# Side-chain swaps in a minibinder against a YceI-like protein

The target was a bacterial lipid/polyisoprenoid-binding YceI-like domain-containing protein.

Target sequence: MKLTIIFLFILVSLSAQEYQVDKAKENLVKFISDAPIESFEGTTNNIDGYLYLTSFDDLTKNQLYFEVDLNTLDTGIGLRNRHMRENYLETEKYRYAFFDGKIIEIKQEKDNEYSVLVEGDMNIHGKTKKLSISGKIINEKDLLRVKTNFDVSLSDYEVEIPKLMFMKINEVIKLELNFYLKRFESN

Starting minibinder, 67 residues: MSEETAKKLAKKYRSIVQDFVNLVKRKLKASAKSKSKDKDDHVTDRDVRKFKYKLRVLLLQVELAAE

Modelled complex:
């Protein structure tokens, strides 16, 4: 009797439904520009979004959406931050980068760790490109930790390559994301 | 689909629509009171994208319940 009730409670608790970014956690979005003369990084904690998934064993119905507030990118140099916002990303007009997609492959690697392949549409600078992105989802008790690395090409989104301080930024930008999802129950 | 499930999905639909209606009303008030040409006083493409996402998830949930 009691064991059966505990088992059903655990099963219900493990059913994934909807997740939202936990904005109270140390969420990180990092971009890396490697240029021959100078390499630099930019970061923001301002990622938000949602994941809907029937279960980690069933991909028939799933959807995800994530966005990053590009006004909050910080490269450590105020002038560079302003040029990125105003001259290259044009964040007054295109404030958010966003991705809308679904998980198309999932594989359990460990008891608490999944490898995922996501496919969807990335919008940066008002331009949309289809991407496939690999990542990891790590179940840390009541939270999911999401880790992913992928590349974007600035020319794919019609972003001019910055020339600040006679430097040429690499057209290919490396992204490193590390953020948290919490269980979310809509009314 | 059970009656209980149908009621939950209907409630979720009403909540999603009402939240968006309230957002529109709030932004119309802010726009009317502000002489501002500022950005967040209007319904944005982002507001619409979030609304569309929630409706898309609801559709998936309805489809699943109908199977």

The site lay mostly on the target's strands, where aromatic Y50, Y52, Y65, Y96 and F98 were accompanied by acidic E18, D48, E67 and D100, with K61 in a loop. The binder met this surface mainly through helix 2, while helix 1 supplied K12 to pair with target E18.

All structures and binding outcomes here were computed, not measured. Each design was compared with its parent sequence, the best one up to that point.

## Design 1: L60→F and L64→V

For the L60→F, L64→V variant, the predicted strength of binding shrank sharply. Late in helix 2, binder L60 had rested against target Y52, K61 and N62, and binder L64 against target K61. The variant could not be placed reliably on the target. A bulky ring may have fitted poorly, or β-branched valine may have weakened the helix. Neither swap was kept.

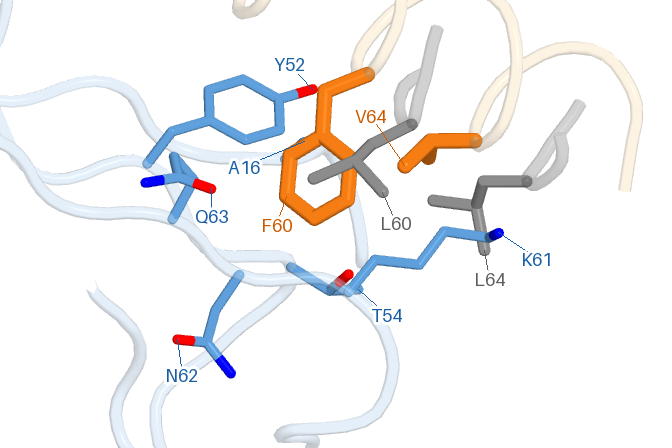
L60→F and L64→V near target Y52, K61 and N62, with old side chains gray, new ones orange and target residues blue. These views use one predicted model apiece and draw its polar contacts as dashes; some don't hold up in repeat predictions, and the text doesn't count them.

## Design 2: R49→Y, Q61→I and E63→N

With R49→Y, Q61→I and E63→N, the design was predicted to be a much weaker binder. In helix 2, R49 had hydrogen-bonded to target Y65 and touched F98, binder Q61 had lain against target Y52, and binder E63 had formed a salt bridge with target K61. No dependable complex emerged, perhaps because two charged groups disappeared together. The parent sequence stayed.

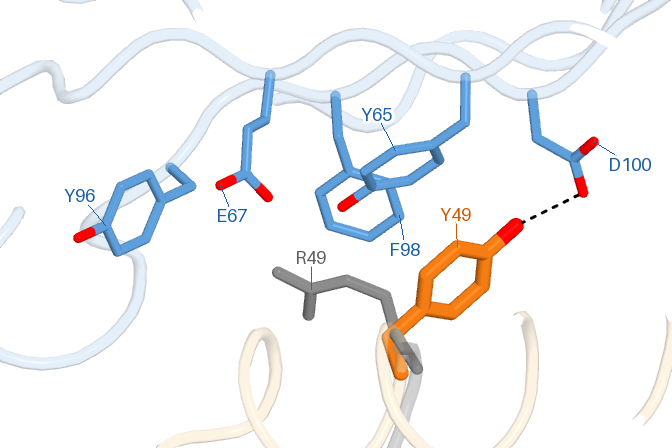
R49→Y beside target Y65, E67 and F98.

## Design 3: D40→N, R46→E and Y53→R

D40→N, R46→E and Y53→R gave a far worse predicted binder, which was discarded. Loop residue D40 had only grazed target R95. In helix 2, R46 had paired with target E67 and leaned on Y96, while binder Y53 had covered target Y50, Q63, L64 and Y65. The new arrangement was uncertain, but glutamate facing target E67 would plausibly be repelled.

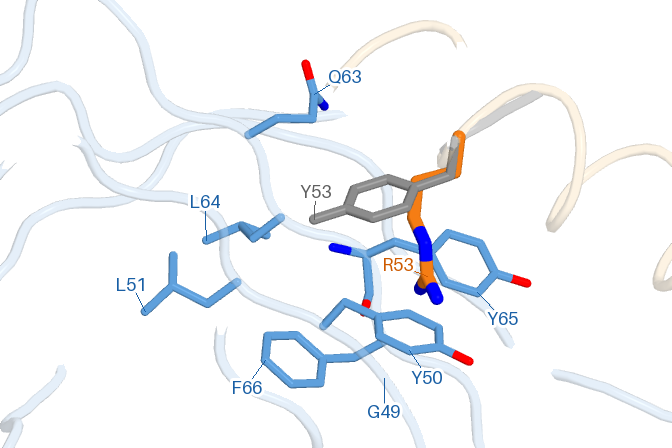
Y53→R, overlaid on the parent's pose, near target Y50, Q63 and Y65.

## Design 4: Y53→W and R56→L

Carrying Y53→W and R56→L, the binder was expected to bind less readily. Its larger ring reached target L51 and Y52 and hydrogen-bonded to E18. In the same helix, L56 touched target Q63 but lacked arginine's salt bridge to D100. The binder shifted: K12 lost target E18, R46 moved from target E67 to D48, and binder R49 picked up target E67. The new contacts apparently did not repay the losses, and both swaps were dropped.

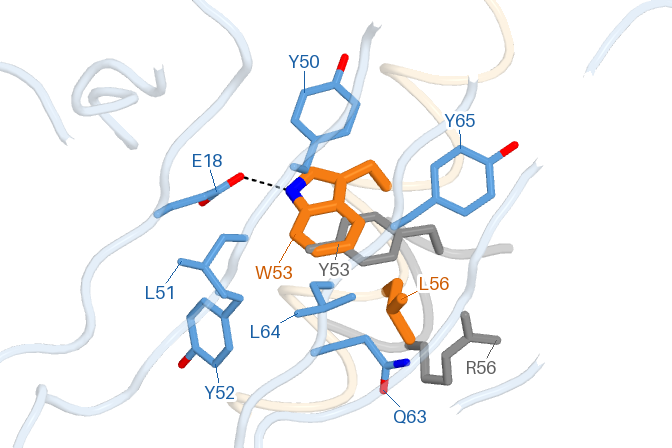
Y53→W and R56→L among target E18, Y50, Y52 and Q63.

## Design 5: K50→R and R56→K

For the K50→R, R56→K variant, predicted binding strength grew. In helix 2, K50 had paired only with target E67, whereas R50 bridged both D48 and E67, a role suited to arginine's broad guanidinium group. Binder K56 preserved the bridge to target D100. Elsewhere, binder K39 and Y53 gained hydrogen bonds to the target backbone at E92 and Y52, respectively. The added bridge offered a likely explanation, though neither swap was tested alone. Both entered the parent sequence.

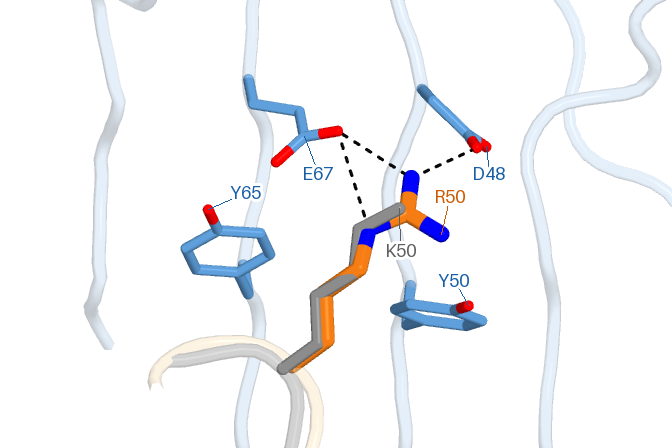
K50→R beside target D48, Y50, Y65 and E67.

## Design 6: R46→F, R49→W and E67→Q

The variant with R46→F, R49→W and E67→Q was a much weaker binder in the prediction and was set aside. Binder R46 had engaged target E67 and Y96, and binder R49 target Y65 and F98. The binder's own terminal E67 had paired with target K61. No trustworthy placement was found. Aromatic rings might seem suited to this aromatic patch, but arginine can both stack on a ring and pair with an acid, a combination that may have mattered.

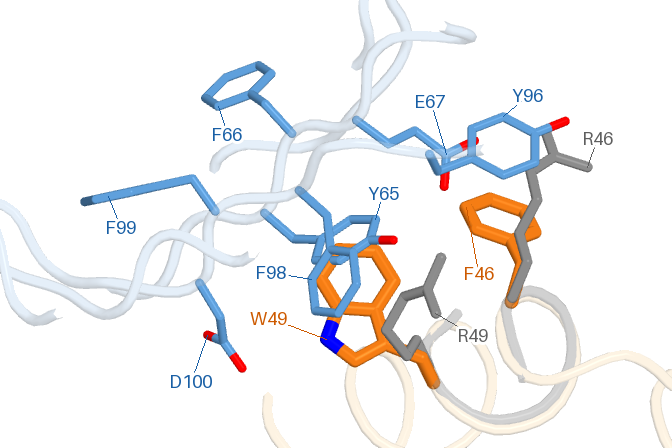
R46→F and R49→W, overlaid on the parent's pose, near target Y65, E67, Y96 and F98.

## Design 7: K12→R and Q61→M

K12→R with Q61→M made a better predicted binder. R12 kept helix 1's salt bridge to target E18. Binder Q61 had hydrogen-bonded to that glutamate and touched target Y52; M61 lay against both. Binder Y53 lost its bond to the backbone of target Y52. Flexible, nonpolar methionine may have suited the tyrosine ring, although R12 could also have contributed. Both swaps were carried forward.

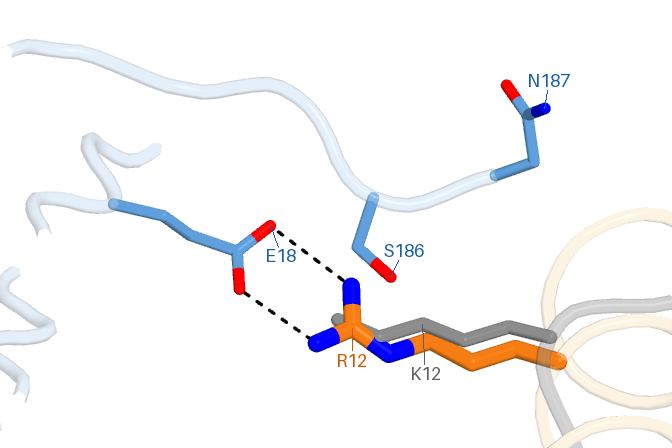
K12→R near target E18, S186 and N187.

## Design 8: K56→R and M61→Q

After K56→R and M61→Q, the binder was predicted to engage the target less readily. Both swaps restored starting residues: R56 still paired with target D100, and binder Q61 regained its hydrogen bond to target E18. Because binder R12 and R50 were untouched, at least one of K56 and M61 evidently contributed something of its own. The parent sequence kept both.

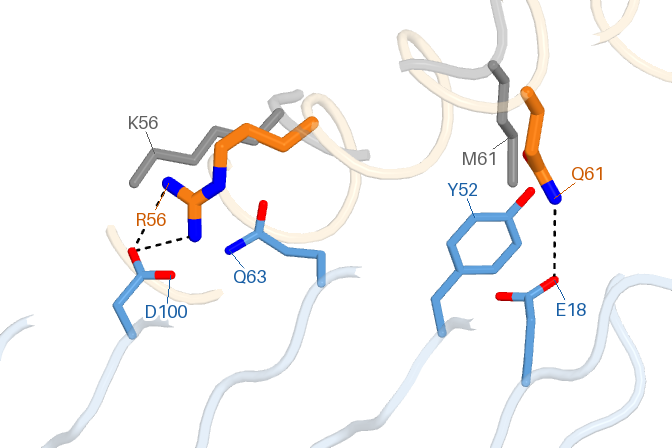
M61→Q and K56→R with target E18, Y52, Q63 and D100.

## Design 9: K56→E, L60→V and L64→A

With K56→E, L60→V and L64→A, computed binding strength fell steeply. Binder E56 hydrogen-bonded to target Q63, leaving target D100 to binder K52. The smaller V60 lost target N62, while A64 still touched target K61. Binder E63 also lost its bridge to that lysine. Charge reversal and thinner packing were both plausible causes, and the swaps were not retained.

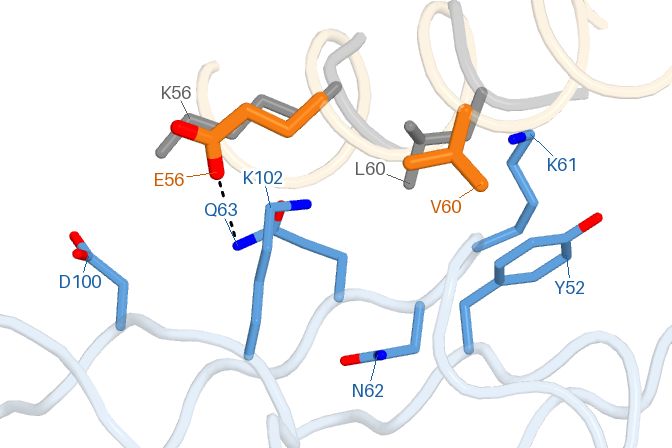
L60→V and K56→E near target Y52, K61, N62 and D100.

## Design 10: R12→H, Y53→I and E63→D

The R12→H, Y53→I, E63→D variant was modelled as a far weaker binder. The original residues had engaged target E18, the Y50/Y65 patch and K61, respectively; their replacements could not be located with confidence. Histidine is mostly neutral and aspartate has a short reach, so both salt bridges may have suffered. The parent sequence was unchanged.

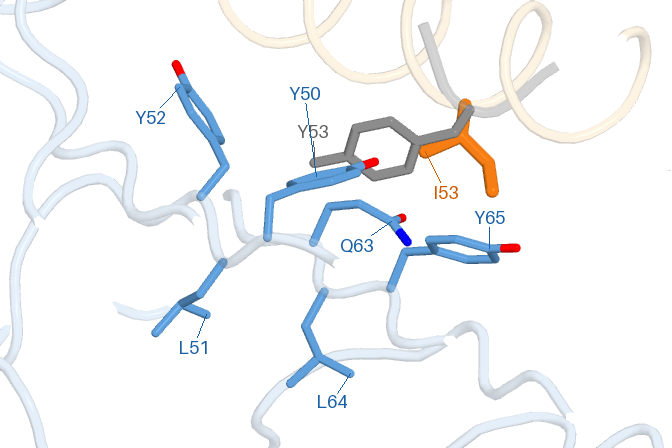
Y53→I beside target Y50, Q63 and Y65.

## Design 11: R12→F and L64→V

R12→F with L64→V produced a much worse predicted binder and was dropped. Binder F12 merely brushed target E18, where arginine had made a salt bridge, while binder V64 maintained contact with target K61. The lost bridge was the visible suspect, but V64 had also appeared in design 1 and could not be cleared.

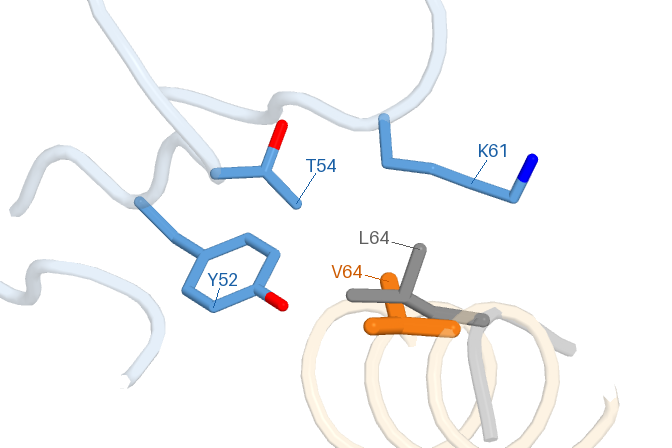
L64→V near target Y52, T54 and K61.

## Design 12: K39→P and Y53→F

Bearing K39→P and Y53→F, the binder was expected to bind about as before. In the binder's loop, proline gave up lysine's salt bridge and hydrogen bond to target E92. Binder F53 covered the same target residues as tyrosine had. Unless the swaps offset each other, both the loop contact and the tyrosine hydroxyl seemed dispensable. The parent sequence remained in place.

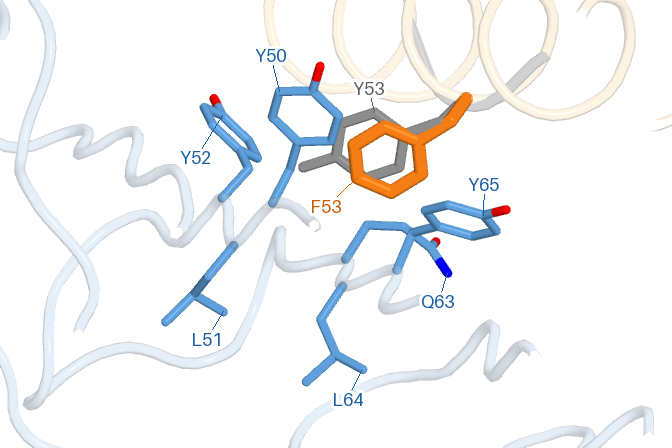
Y53→F against target Y50, Q63, L64 and Y65.

## Design 13: Y53→V, K56→E and E63→D

For Y53→V, K56→E and E63→D, predicted binding strength dropped greatly. The swaps removed the ring lying on target Y50 and Y65, reversed the charge facing target D100, and shortened the partner of target K61. Any of these could have hurt, and no reliable structure distinguished them. None was kept.

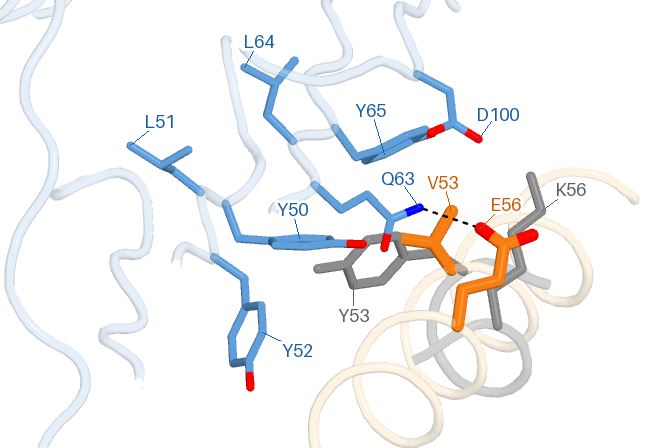
Y53→V and K56→E near target Y50, Y65 and D100.

## Design 14: R46→K and L64→M

As a variant of the parent sequence, R46→K with L64→M was a much weaker predicted binder and was abandoned. Binder R46 had engaged target E67 and Y96, and binder L64 target K61. Although both swaps were conservative, the binding geometry became uncertain. Arginine's flat head or leucine's branched shape may have mattered beyond charge and hydrophobicity.

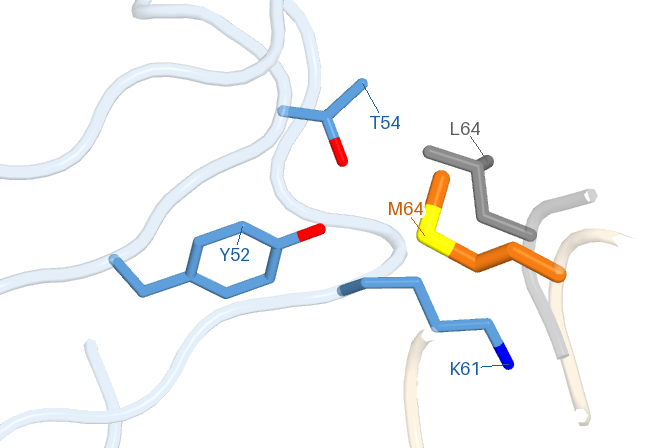
L64→M, overlaid on the parent's pose, near target Y52, T54 and K61.

## Design 15: V48→F, Y53→Q and L58→F

V48→F, Y53→Q and L58→F yielded a better predicted binder. Binder Q53 still lay against target Y50 and Y65, and traded packing with Q63 and L64 for hydrogen bonds to Y50 and D100. Binder R49 gained a salt bridge to target E67, while binder L60 lost touch with target K61. Glutamine's amide, both donor and acceptor, may have suited these polar groups. Positions 48 and 58 in helix 2 made no lasting target contact before or after, so contacts could not explain any part they played. All three swaps were kept.

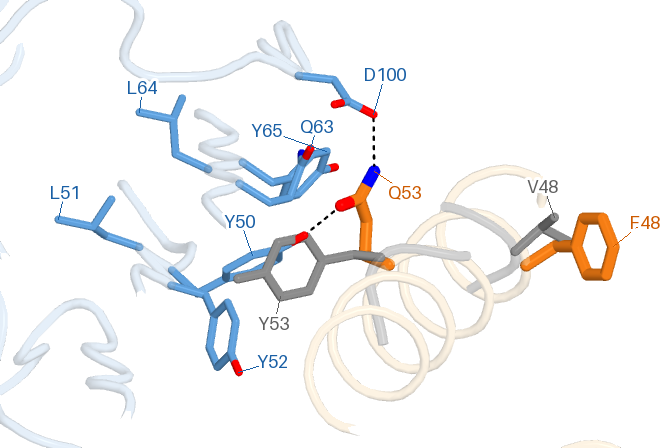
Y53→Q and V48→F, with target Y50, Y65 and D100.

## The final sequence and the target's preferences

Design 15 was the best overall, predicted to bind far better than the start. It carried K12→R, V48→F, K50→R, Y53→Q, R56→K, L58→F and Q61→M.

Final sequence: MSEETAKKLAKRYRSIVQDFVNLVKRKLKASAKSKSKDKDDHVTDRDFRRFKQKLKVFLLMVELAAE

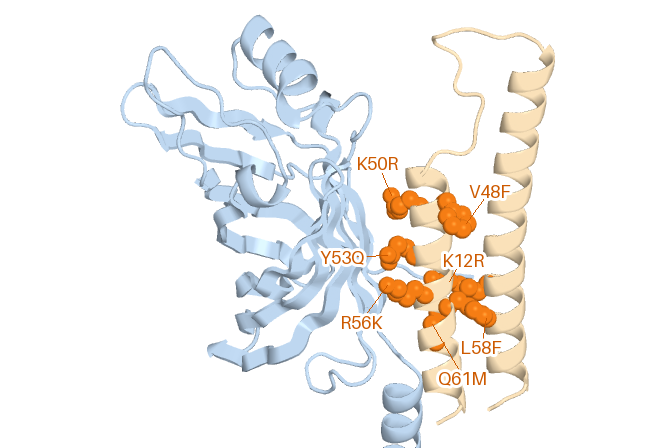
The final complex, with the target pale blue, the binder pale orange and side chains that differ from the start as orange spheres.

The predictions favored positive binder side chains opposite the target's acids: arginines at 46, 49 and 50 around target D48, E67 and the neighboring rings, R12 facing target E18, and K56 facing target D100. At binder position 53, over target Y50 and Y65, tyrosine and phenylalanine both served, while the best design combined glutamine with F48 and F58. Farther along the helix, the predictions favored nonpolar V57, L60 and M61 on target Y52, acidic E63 beside target K61, and leucine retained at 64.

They disfavored designs that put acids at binder positions 46 or 56, removed the charge at 12 or 49, shortened E63, or replaced L60 or L64. Because these swaps always came in groups, each caution remained an inference from the combinations tried.